# Antibody Fv edits against UPF0237 protein GT601_13760

The target was the UPF0237 protein GT601_13760 from Acidaminobacter sp., possibly a single domain of it.

Target sequence: MGAIQLKAVITVLGKDRPGIIAKIATALYEREVNIDDISQTIMQGLFTMVMIVDLGKLNTNIEELQAKMQEVENELGMQIRVKREEVFTAMHQI

Starting Fv, numbered sequentially along each chain: VH: EVQLVESGGGLVKPGGSLRLSCAASGFTISEYRMHWVRQAPGKGLEWVSSISGSRNNTYYADSVKGRFTISRDNSGNSLFLQMNSLRVEDTAVYYCAREVEYYDDDGDVPLLGNWGQGTLVTVSS VL: QSVLTQTPSASGTPGQRVTISCSGSRSIIGYSYVYWFQQFPGAAPQLLIYRDDERPSGVPARFSGSKSDTSASLAISGLRSEDEAHYYCAALNFKRLQTVFGGGTKVTVL

The predicted pose of the binder on its target:
Amino acid sequence: MGAIQLKAVITVLGKDRPGIIAKIATALYEREVNIDDISQTIMQGLFTMVMIVDLGKLNTNIEELQAKMQEVENELGMQIRVKREEVFTAMHQI
Amino acid sequence: EVQLVESGGGLVKPGGSLRLSCAASGFTISEYRMHWVRQAPGKGLEWVSSISGSRNNTYYADSVKGRFTISRDNSGNSLFLQMNSLRVEDTAVYYCAREVEYYDDDGDVPLLGNWGQGTLVTVSS
Amino acid sequence: QSVLTQTPSASGTPGQRVTISCSGSRSIIGYSYVYWFQQFPGAAPQLLIYRDDERPSGVPARFSGSKSDTSASLAISGLRSEDEAHYYCAALNFKRLQTVFGGGTKVTVL
């Protein structure tokens, strides 16, 4: 018997500007989404970021989270993608 | 008008228990993340616990985890903190506070914008 | 030790500018909004600055906030005797979904 852990990968790409991470992270916090890991790079004014997030306590659904990220995307003029990643925990098998 | 009124503080011996209450008025308590924050005499603010508005997820500082339980009674519009196995270092004024989770445009929502007056808990032999 | 480290005290004379610092990791300060609270003796804290640099209604413009990846600052310009209080920074720990406070700064008006 196995369990599915609910994780997502959020990718952010666009022109570097103040407050990118804080705005995204606040939206995740309000939906009770933990940020497990962040990797970001700024190359010649281009901001790129990958977040690994935990959806286990998500207080809404993935569609609402994606809609909120689209709202943030439009406000910031950036590309934000949310891709759910399913992770099987070890199954007990005899 | 938003008001938060804490009660239930008092003197208790180490190992004892107390239940703090926070009566809310001017808003519906179930719609907001609510917090307990404490301040030992002459010391700074220490976050203790929170409860979310939508799913009743609870969060605790490491110093109180396993001993304190945050809860909410929506019919009475009240927040609670059950404190068990109290220690001398739990002596503090305990505040309840509202986190405004309501989103308007651009999230102009102040974190911990409403506080009660606090209630004193003294843990002493 | 606090996750957010504040200078323990600051002082100035009326009319001077006083700056209070709040230091932390990029994962706390850089990744979240910073909030500032003012607390007078015997009173509950009051929100002074939210979302790094915004003032709630009723907070005078002489209070201002700013932030970098690992540090936040509260500046009080035109210092007045009524500004004598404790000031606390706060931020969200997004890995634990918890609020953290700095240790506080006592501002003394000389």
């Amino acid at each position: 018997m196995g369990a599915i852990q609910l994780k997502a990968v959020i990718t952010v790409l666009g022109k570097d500007r103040p407050g990118i991470i804080a705005k995204i992270a606040t939206a995740l916090y309000e939906r009770e989404v933990n940020i497990d890991d962040i990797s970001q790079t700024i190359m010649q004014g281009l901001f790129t970021m990958v977040m690994i997030v935990d959806l286990g306590k998500l207080n809404t659904n993935i569609e609402e989270l994606q809609a909120k990220m689209q709202e943030v995307e439009n406000e910031l003029g950036m590309q934000i993608r949310v891709k759910r990643e399913e992770v099987f925990t070890a199954m007990h098998q005899i | 008008e938003v008001q938060l009124v804490e009660s239930g503080g008092g003197l208790v011996k180490p190992g004892g228990s107390l239940r703090l209450s926070c009566a809310a008025s001017g808003f519906t308590i179930s719609e907001y993340r609510m917090h307990w924050v404490r301040q030992a005499p002459g010391k700074g603010l220490e976050w203790v616990s929170s409860i979310s508005g939508s799913r009743n997820n609870t969060y605790y500082a490491d110093s109180v985890k396993g001993r304190f339980t945050i809860s909410r009674d929506n019919s009475g519009n009240s927040l609670f903190l059950q404190m068990n196995s109290l220690r001398v270092e739990d002596t503090a004024v305990y505040y309840c506070a509202r986190e405004v989770e309501y989103y308007d445009d651009d999230g102009d929502v102040p974190l911990l914008g409403n506080w009660g007056q606090g209630t004193l808990v003294t843990v002493s032999s | 030790q606090s996750v957010l480290t504040q200078t323990p005290s600051a002082s100035g004379t009326p009319g001077q500018r006083v700056t209070i610092s709040c230091s932390g990791s990029r994962s706390i300060i850089g990744y979240s909004y910073v909030y500032w609270f003012q607390q007078f003796p015997g009173a509950a804290p009051q929100l002074l600055i939210y979302r790094d640099d915004e003032r709630p209604s009723g907070v005078p413009a002489r209070f201002s906030g700013s932030k970098s990846d690992t540090s936040a600052s509260l500046a009080i310009s035109g210092l007045r005797s009524e500004d004598e209080a404790h000031y606390y920074c706060a931020a969200l720990n997004f890995k634990r979904l918890q609020t953290v406070f700095g240790g506080g700064t006592k501002v003394t008006v000389l």

All structures and binding outcomes described here were predicted by computer, and none was measured.

## CDR-H2 and the target surface around Glu32

The first candidate, heavy-chain N57G, was a far poorer predicted binder than its parent, the starting design. Heavy-chain Asn57 had packed against target Glu32 and Lys57, forming hydrogen bonds to Glu32 and to the Lys57 backbone. With glycine, the complex could not be modelled reliably. Removing the side chain probably cost both packing and polar contacts, and may have loosened the loop.

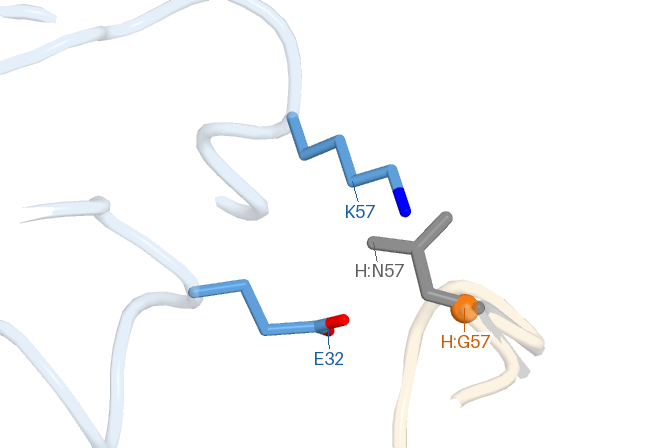
Heavy-chain N57G beside target Glu32 and Lys57, with the old side chain gray, the new one orange and target residues blue. In every panel, a dashed line is a polar contact in that particular model; a bond that most other predictions lack is treated as absent in the text.

Heavy-chain N57L + Y59S, combined with light-chain Y33F, also gave a far poorer predicted binder. In the parent, heavy-chain Asn57 and Tyr59 had both hydrogen-bonded to target Glu32, while light-chain Tyr33 lay against target Ala22 and Thr26. No dependable binding mode emerged. Leucine cannot form side-chain hydrogen bonds and serine has much less reach than tyrosine, so Glu32 may have lost two partners, but the three edits could not be separated.

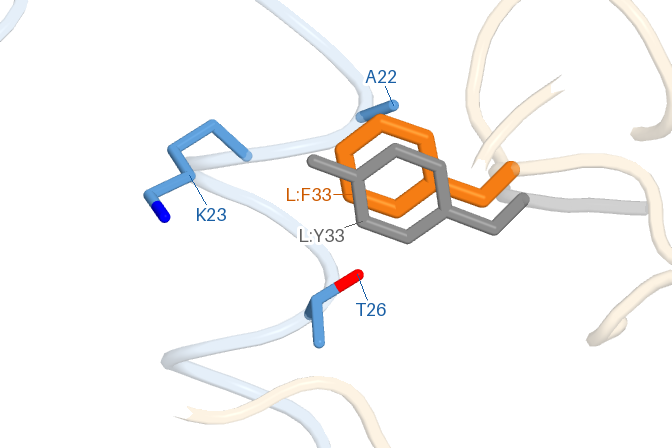
Light-chain Y33F with target Ala22, Lys23 and Thr26.

## Light-chain loops on the target helix and neighboring strand

Light-chain Y31W produced a better predicted binder and became the parent. In CDR-L1, Tyr31 had rested on target Ile21 in the helix and Ile38 in the strand. Tryptophan kept both contacts and also reached target Ile35. Its larger ring system probably covered more of this nonpolar patch.

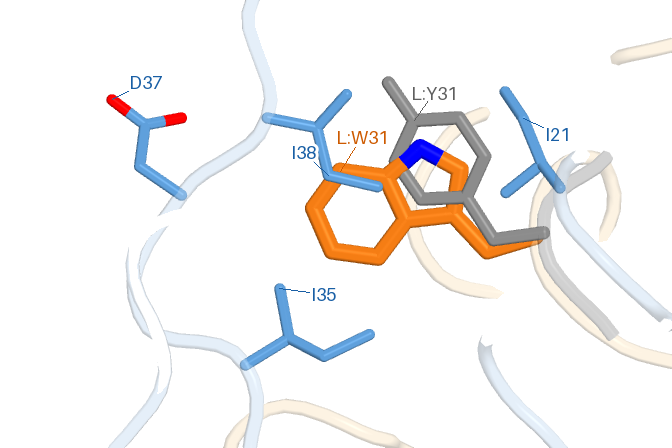
Light-chain Y31W with target Ile21, Ile35, Asp37 and Ile38.

With light-chain F94E, the candidate was a far poorer predicted binder. Phe94, in CDR-L3, had packed against target Ala25, Thr26, Tyr29 and Ile35, and shared a backbone-to-backbone hydrogen bond with Ile35. The glutamate variant had no reliable placement on the target. A carboxylate is costly to bury among mostly nonpolar groups, which, along with the loss of the ring, probably explained the result.

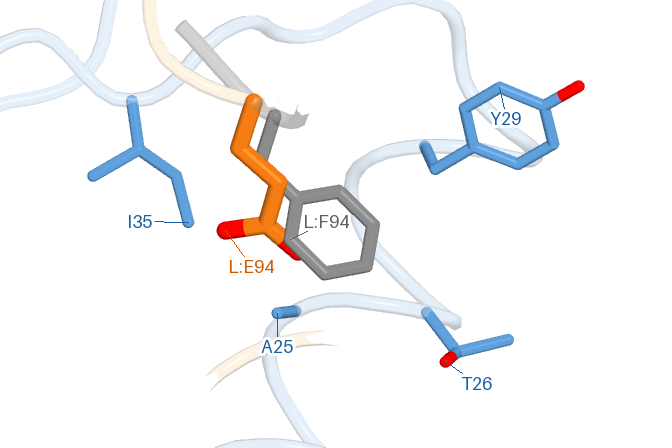
Light-chain F94E, overlaid on the parent's pose, with target Ala25, Thr26, Tyr29 and Ile35.

Light-chain Y33F, now on its own, made a better predicted binder and was carried forward. Tyrosine and phenylalanine both packed against target Ala22, so the contacts did not explain the gain, although the ring may have suited this spot better without a polar hydroxyl. The result suggested that the heavy-chain edits had caused the loss in the earlier triple candidate, though that one had a different parent.

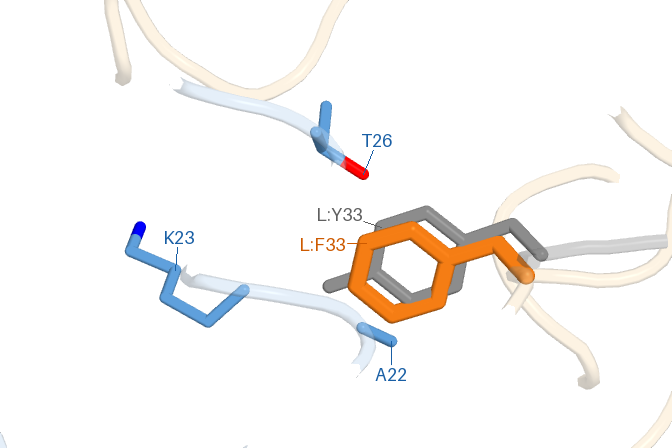
Light-chain Y33F with target Ala22, Lys23 and Thr26.

The light-chain S32T candidate was a far poorer predicted binder than the parent. Serine and threonine each only grazed target Ala22, leaving no contact change to account for so large a drop. Threonine's branched side chain may have disturbed CDR-L1 between the two contacting rings, light-chain Trp31 and Phe33.

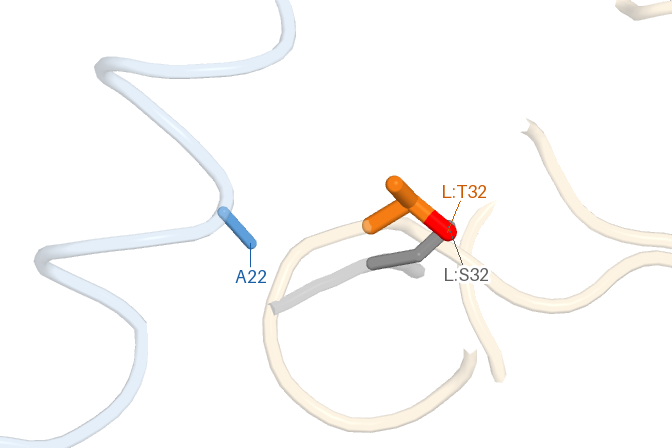
Light-chain S32T beside target Ala22.

## The flanks of target Tyr29

Heavy-chain N57Y yielded a better predicted binder and replaced the parent. Like asparagine, tyrosine packed against target Glu32 and Lys57 and hydrogen-bonded to the Lys57 backbone, but the hydrogen bond to Glu32 was gone. Heavy-chain Arg55 also lost its bond to the target Leu58 backbone, and heavy-chain Tyr59 stopped packing on target Lys57. A broad ring lying against the aliphatic parts of the glutamate and lysine may have outweighed these losses.

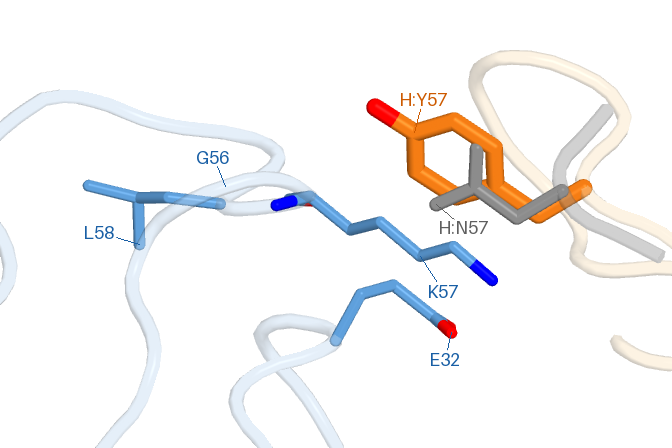
Heavy-chain N57Y with target Glu32, Gly56, Lys57 and Leu58.

Heavy-chain Y32H + E101L, together with light-chain L92I, gave a better predicted binder, and all three edits entered the parent. In CDR-H3, Glu101 had placed a negative charge near target Glu30, whereas leucine packed against that residue. Heavy-chain position 32 made no stable target contact before or after, and light-chain position 92 stayed against target Tyr29. Elsewhere, heavy-chain Asp108 gained a salt bridge to target Lys68, and light-chain Arg51 no longer sat close to the similarly charged target Lys23. Reduced repulsion was a plausible explanation, but no single edit could be credited.

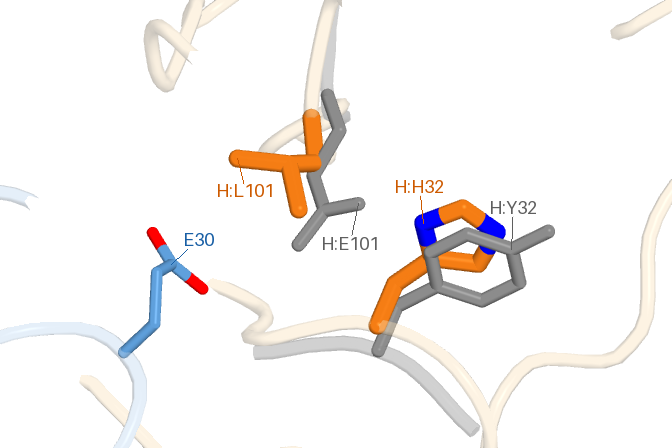
Heavy-chain Y32H + E101L with target Glu30.

## Light-chain contacts near target Ala22 and Ala25

A far poorer predicted binder resulted from light-chain S32E. Ser32 had made only marginal contact with target Ala22, yet the glutamate variant could not be placed with confidence. Since neutral threonine had also fared badly, charge alone was an unlikely explanation. Both results were consistent with a position that had little room for anything larger than serine.

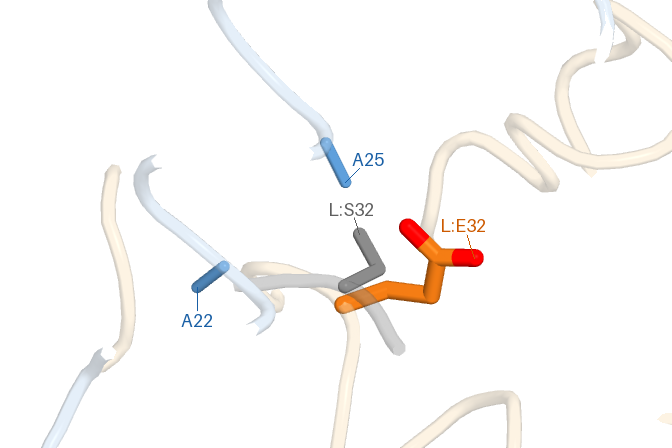
Light-chain S32E with target Ala22 and Ala25.

Light-chain F94W made the candidate a poorer predicted binder. Tryptophan retained phenylalanine's packing on target Ala25, Thr26, Tyr29 and Ile35, along with the backbone hydrogen bond. However, light-chain Trp31 lost its contact with Ile35, suggesting that the bulkier ring crowded its neighbor. This site appeared to favor a nonpolar side chain of about phenylalanine's size.

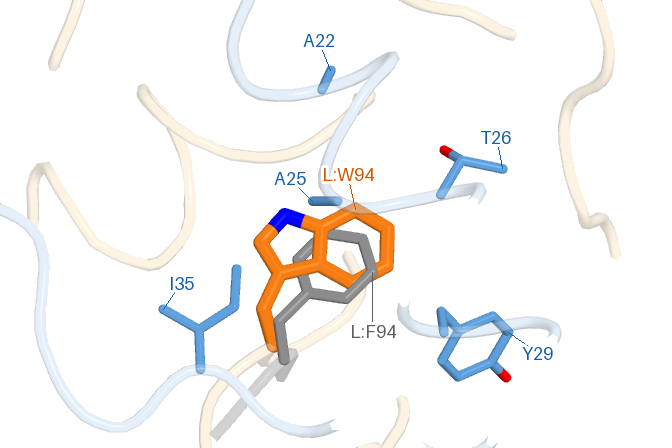
Light-chain F94W with target Ala22, Ala25, Thr26, Tyr29 and Ile35.

## Polar contacts and loop positions around the interface

Heavy-chain S52G gave neither a better nor a poorer predicted binder, and the parent was retained. Ser52 in CDR-H2 had hydrogen-bonded to target Glu32 in the starting design, but in this parent it only brushed that residue, as did glycine. Its hydroxyl apparently contributed little in this setting.

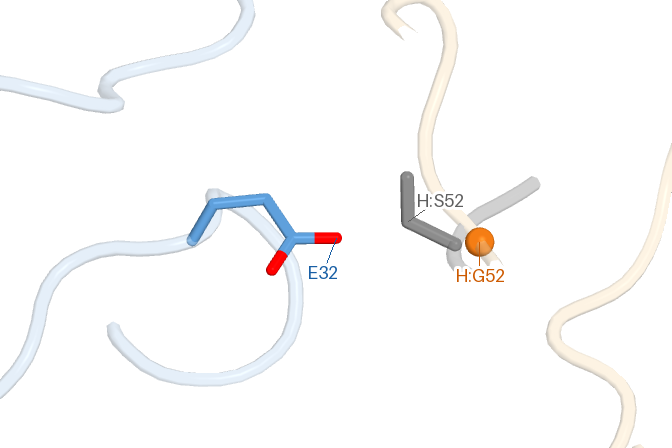
Heavy-chain S52G beside target Glu32.

The heavy-chain D106Q candidate was a comparable predicted binder and was not kept. This CDR-H3 residue hydrogen-bonded to target Lys23 through its own backbone, both before and after the edit, which probably explained why the negative charge was dispensable. Light-chain Trp31 lost a contact with target Asp37 without evident cost.

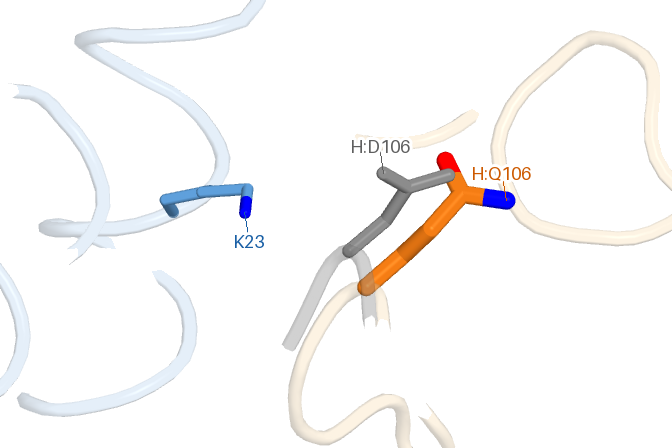
Heavy-chain D106Q beside target Lys23.

Light-chain K95R likewise left an equivalent predicted binder, so lysine stayed. Arginine preserved the hydrogen bond from the CDR-L3 backbone to target Asn34 and added one to the backbone of target Asp36, while light-chain Trp31 again lost contact with target Asp37. The changes may have offset each other, or the new bond may have gained little over hydrogen bonding to water.

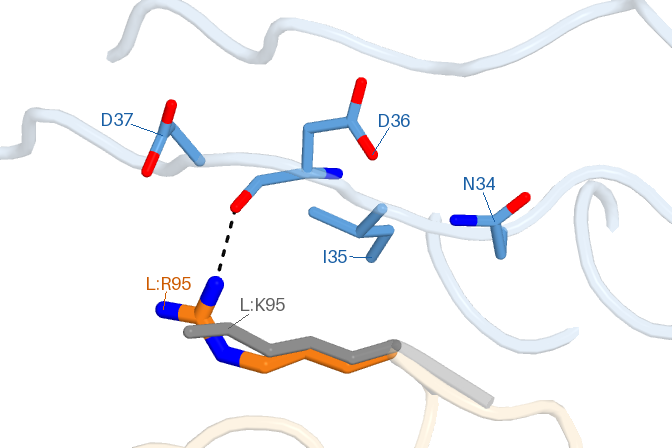
Light-chain K95R with target Asn34, Ile35, Asp36 and Asp37.

Heavy-chain Y57F was about as good a predicted binder as the parent, which kept its tyrosine. Phenylalanine still packed against target Glu32 and Lys57 but could not hydrogen-bond to the Lys57 backbone. Meanwhile, heavy-chain Ser52 gained packing on Glu32, and heavy-chain Arg55 recovered its bond to the target Leu58 backbone. The ring therefore seemed to matter more than the hydroxyl, although these neighbors may have compensated.

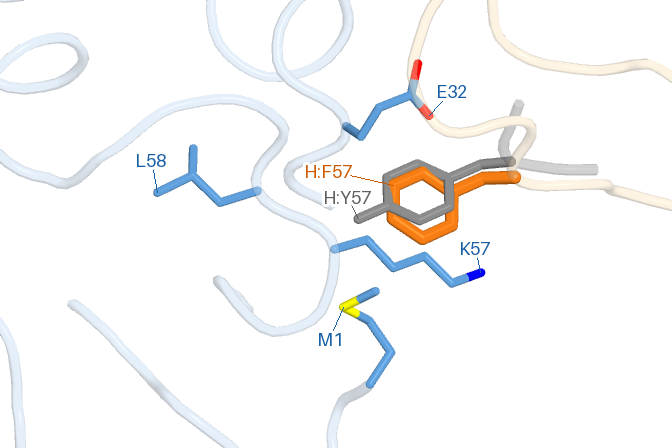
Heavy-chain Y57F with target Met1, Glu32, Lys57 and Leu58.

Light-chain I29L also gave a similar predicted binder and was not adopted. Neither side chain made lasting contact with the target, and exchanging one aliphatic isomer for another probably left CDR-L1 much as it was.

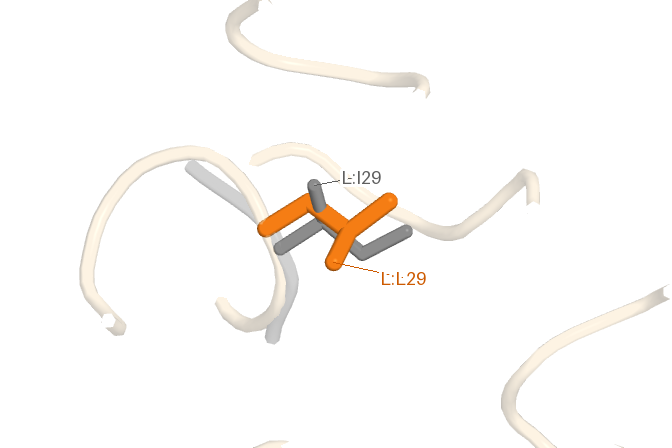
Light-chain I29L, with no target residue close enough to be drawn.

## The resulting Fv and the target's preferences

The best design carried heavy-chain Y32H + N57Y + E101L and light-chain Y31W + Y33F + L92I. It was a far better predicted binder than the starting Fv, and its interface was modelled with confidence.

Final Fv sequence: VH: EVQLVESGGGLVKPGGSLRLSCAASGFTISEHRMHWVRQAPGKGLEWVSSISGSRNYTYYADSVKGRFTISRDNSGNSLFLQMNSLRVEDTAVYYCAREVLYYDDDGDVPLLGNWGQGTLVTVSS VL: QSVLTQTPSASGTPGQRVTISCSGSRSIIGWSFVYWFQQFPGAAPQLLIYRDDERPSGVPARFSGSKSDTSASLAISGLRSEDEAHYYCAAINFKRLQTVFGGGTKVTVL

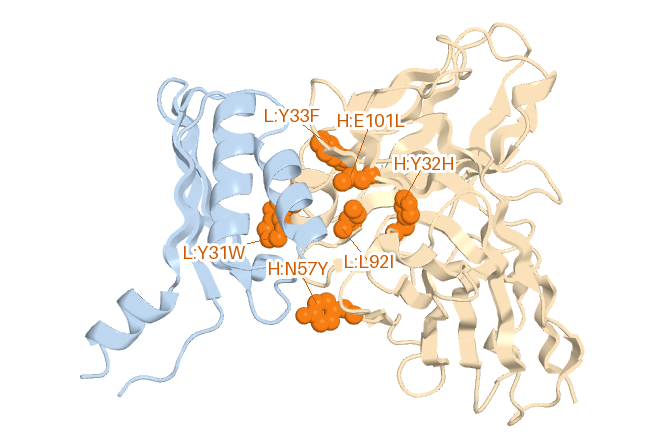
The whole final complex, with the target pale blue, the binder pale orange and side chains that differ from the start shown as orange spheres.

Target Tyr29 lay at the center of the modelled interface. It was hydrogen-bonded by heavy-chain Arg33 and Glu99, and enclosed by heavy-chain Pro110 and light-chain Ile92, Phe94 and Leu97. Beside it, target Glu32 formed a salt bridge with heavy-chain Arg33 and a hydrogen bond with heavy-chain Tyr59. Of these binder positions, only light-chain 94 was edited alone, so the roles of the others rested mainly on the structure.

The predictions favored aromatic rings matched to each site. On the light chain, these were tryptophan at 31 over the target's isoleucine patch, phenylalanine at 33 against target Ala22, and phenylalanine at 94 between the helix and strand. At heavy-chain 57, either tyrosine or phenylalanine suited target Glu32 and Lys57. Leucine at heavy-chain 101, in place of an acid facing target Glu30, was favored only as part of a combination. Heavy-chain 52 and 106 and light-chain 29 and 95 tolerated the edits tried. The predictions argued against glycine at heavy-chain 57, an acidic or oversized side chain at light-chain 94, and enlarging the serine at light-chain 32, however slight its contact with the target appeared.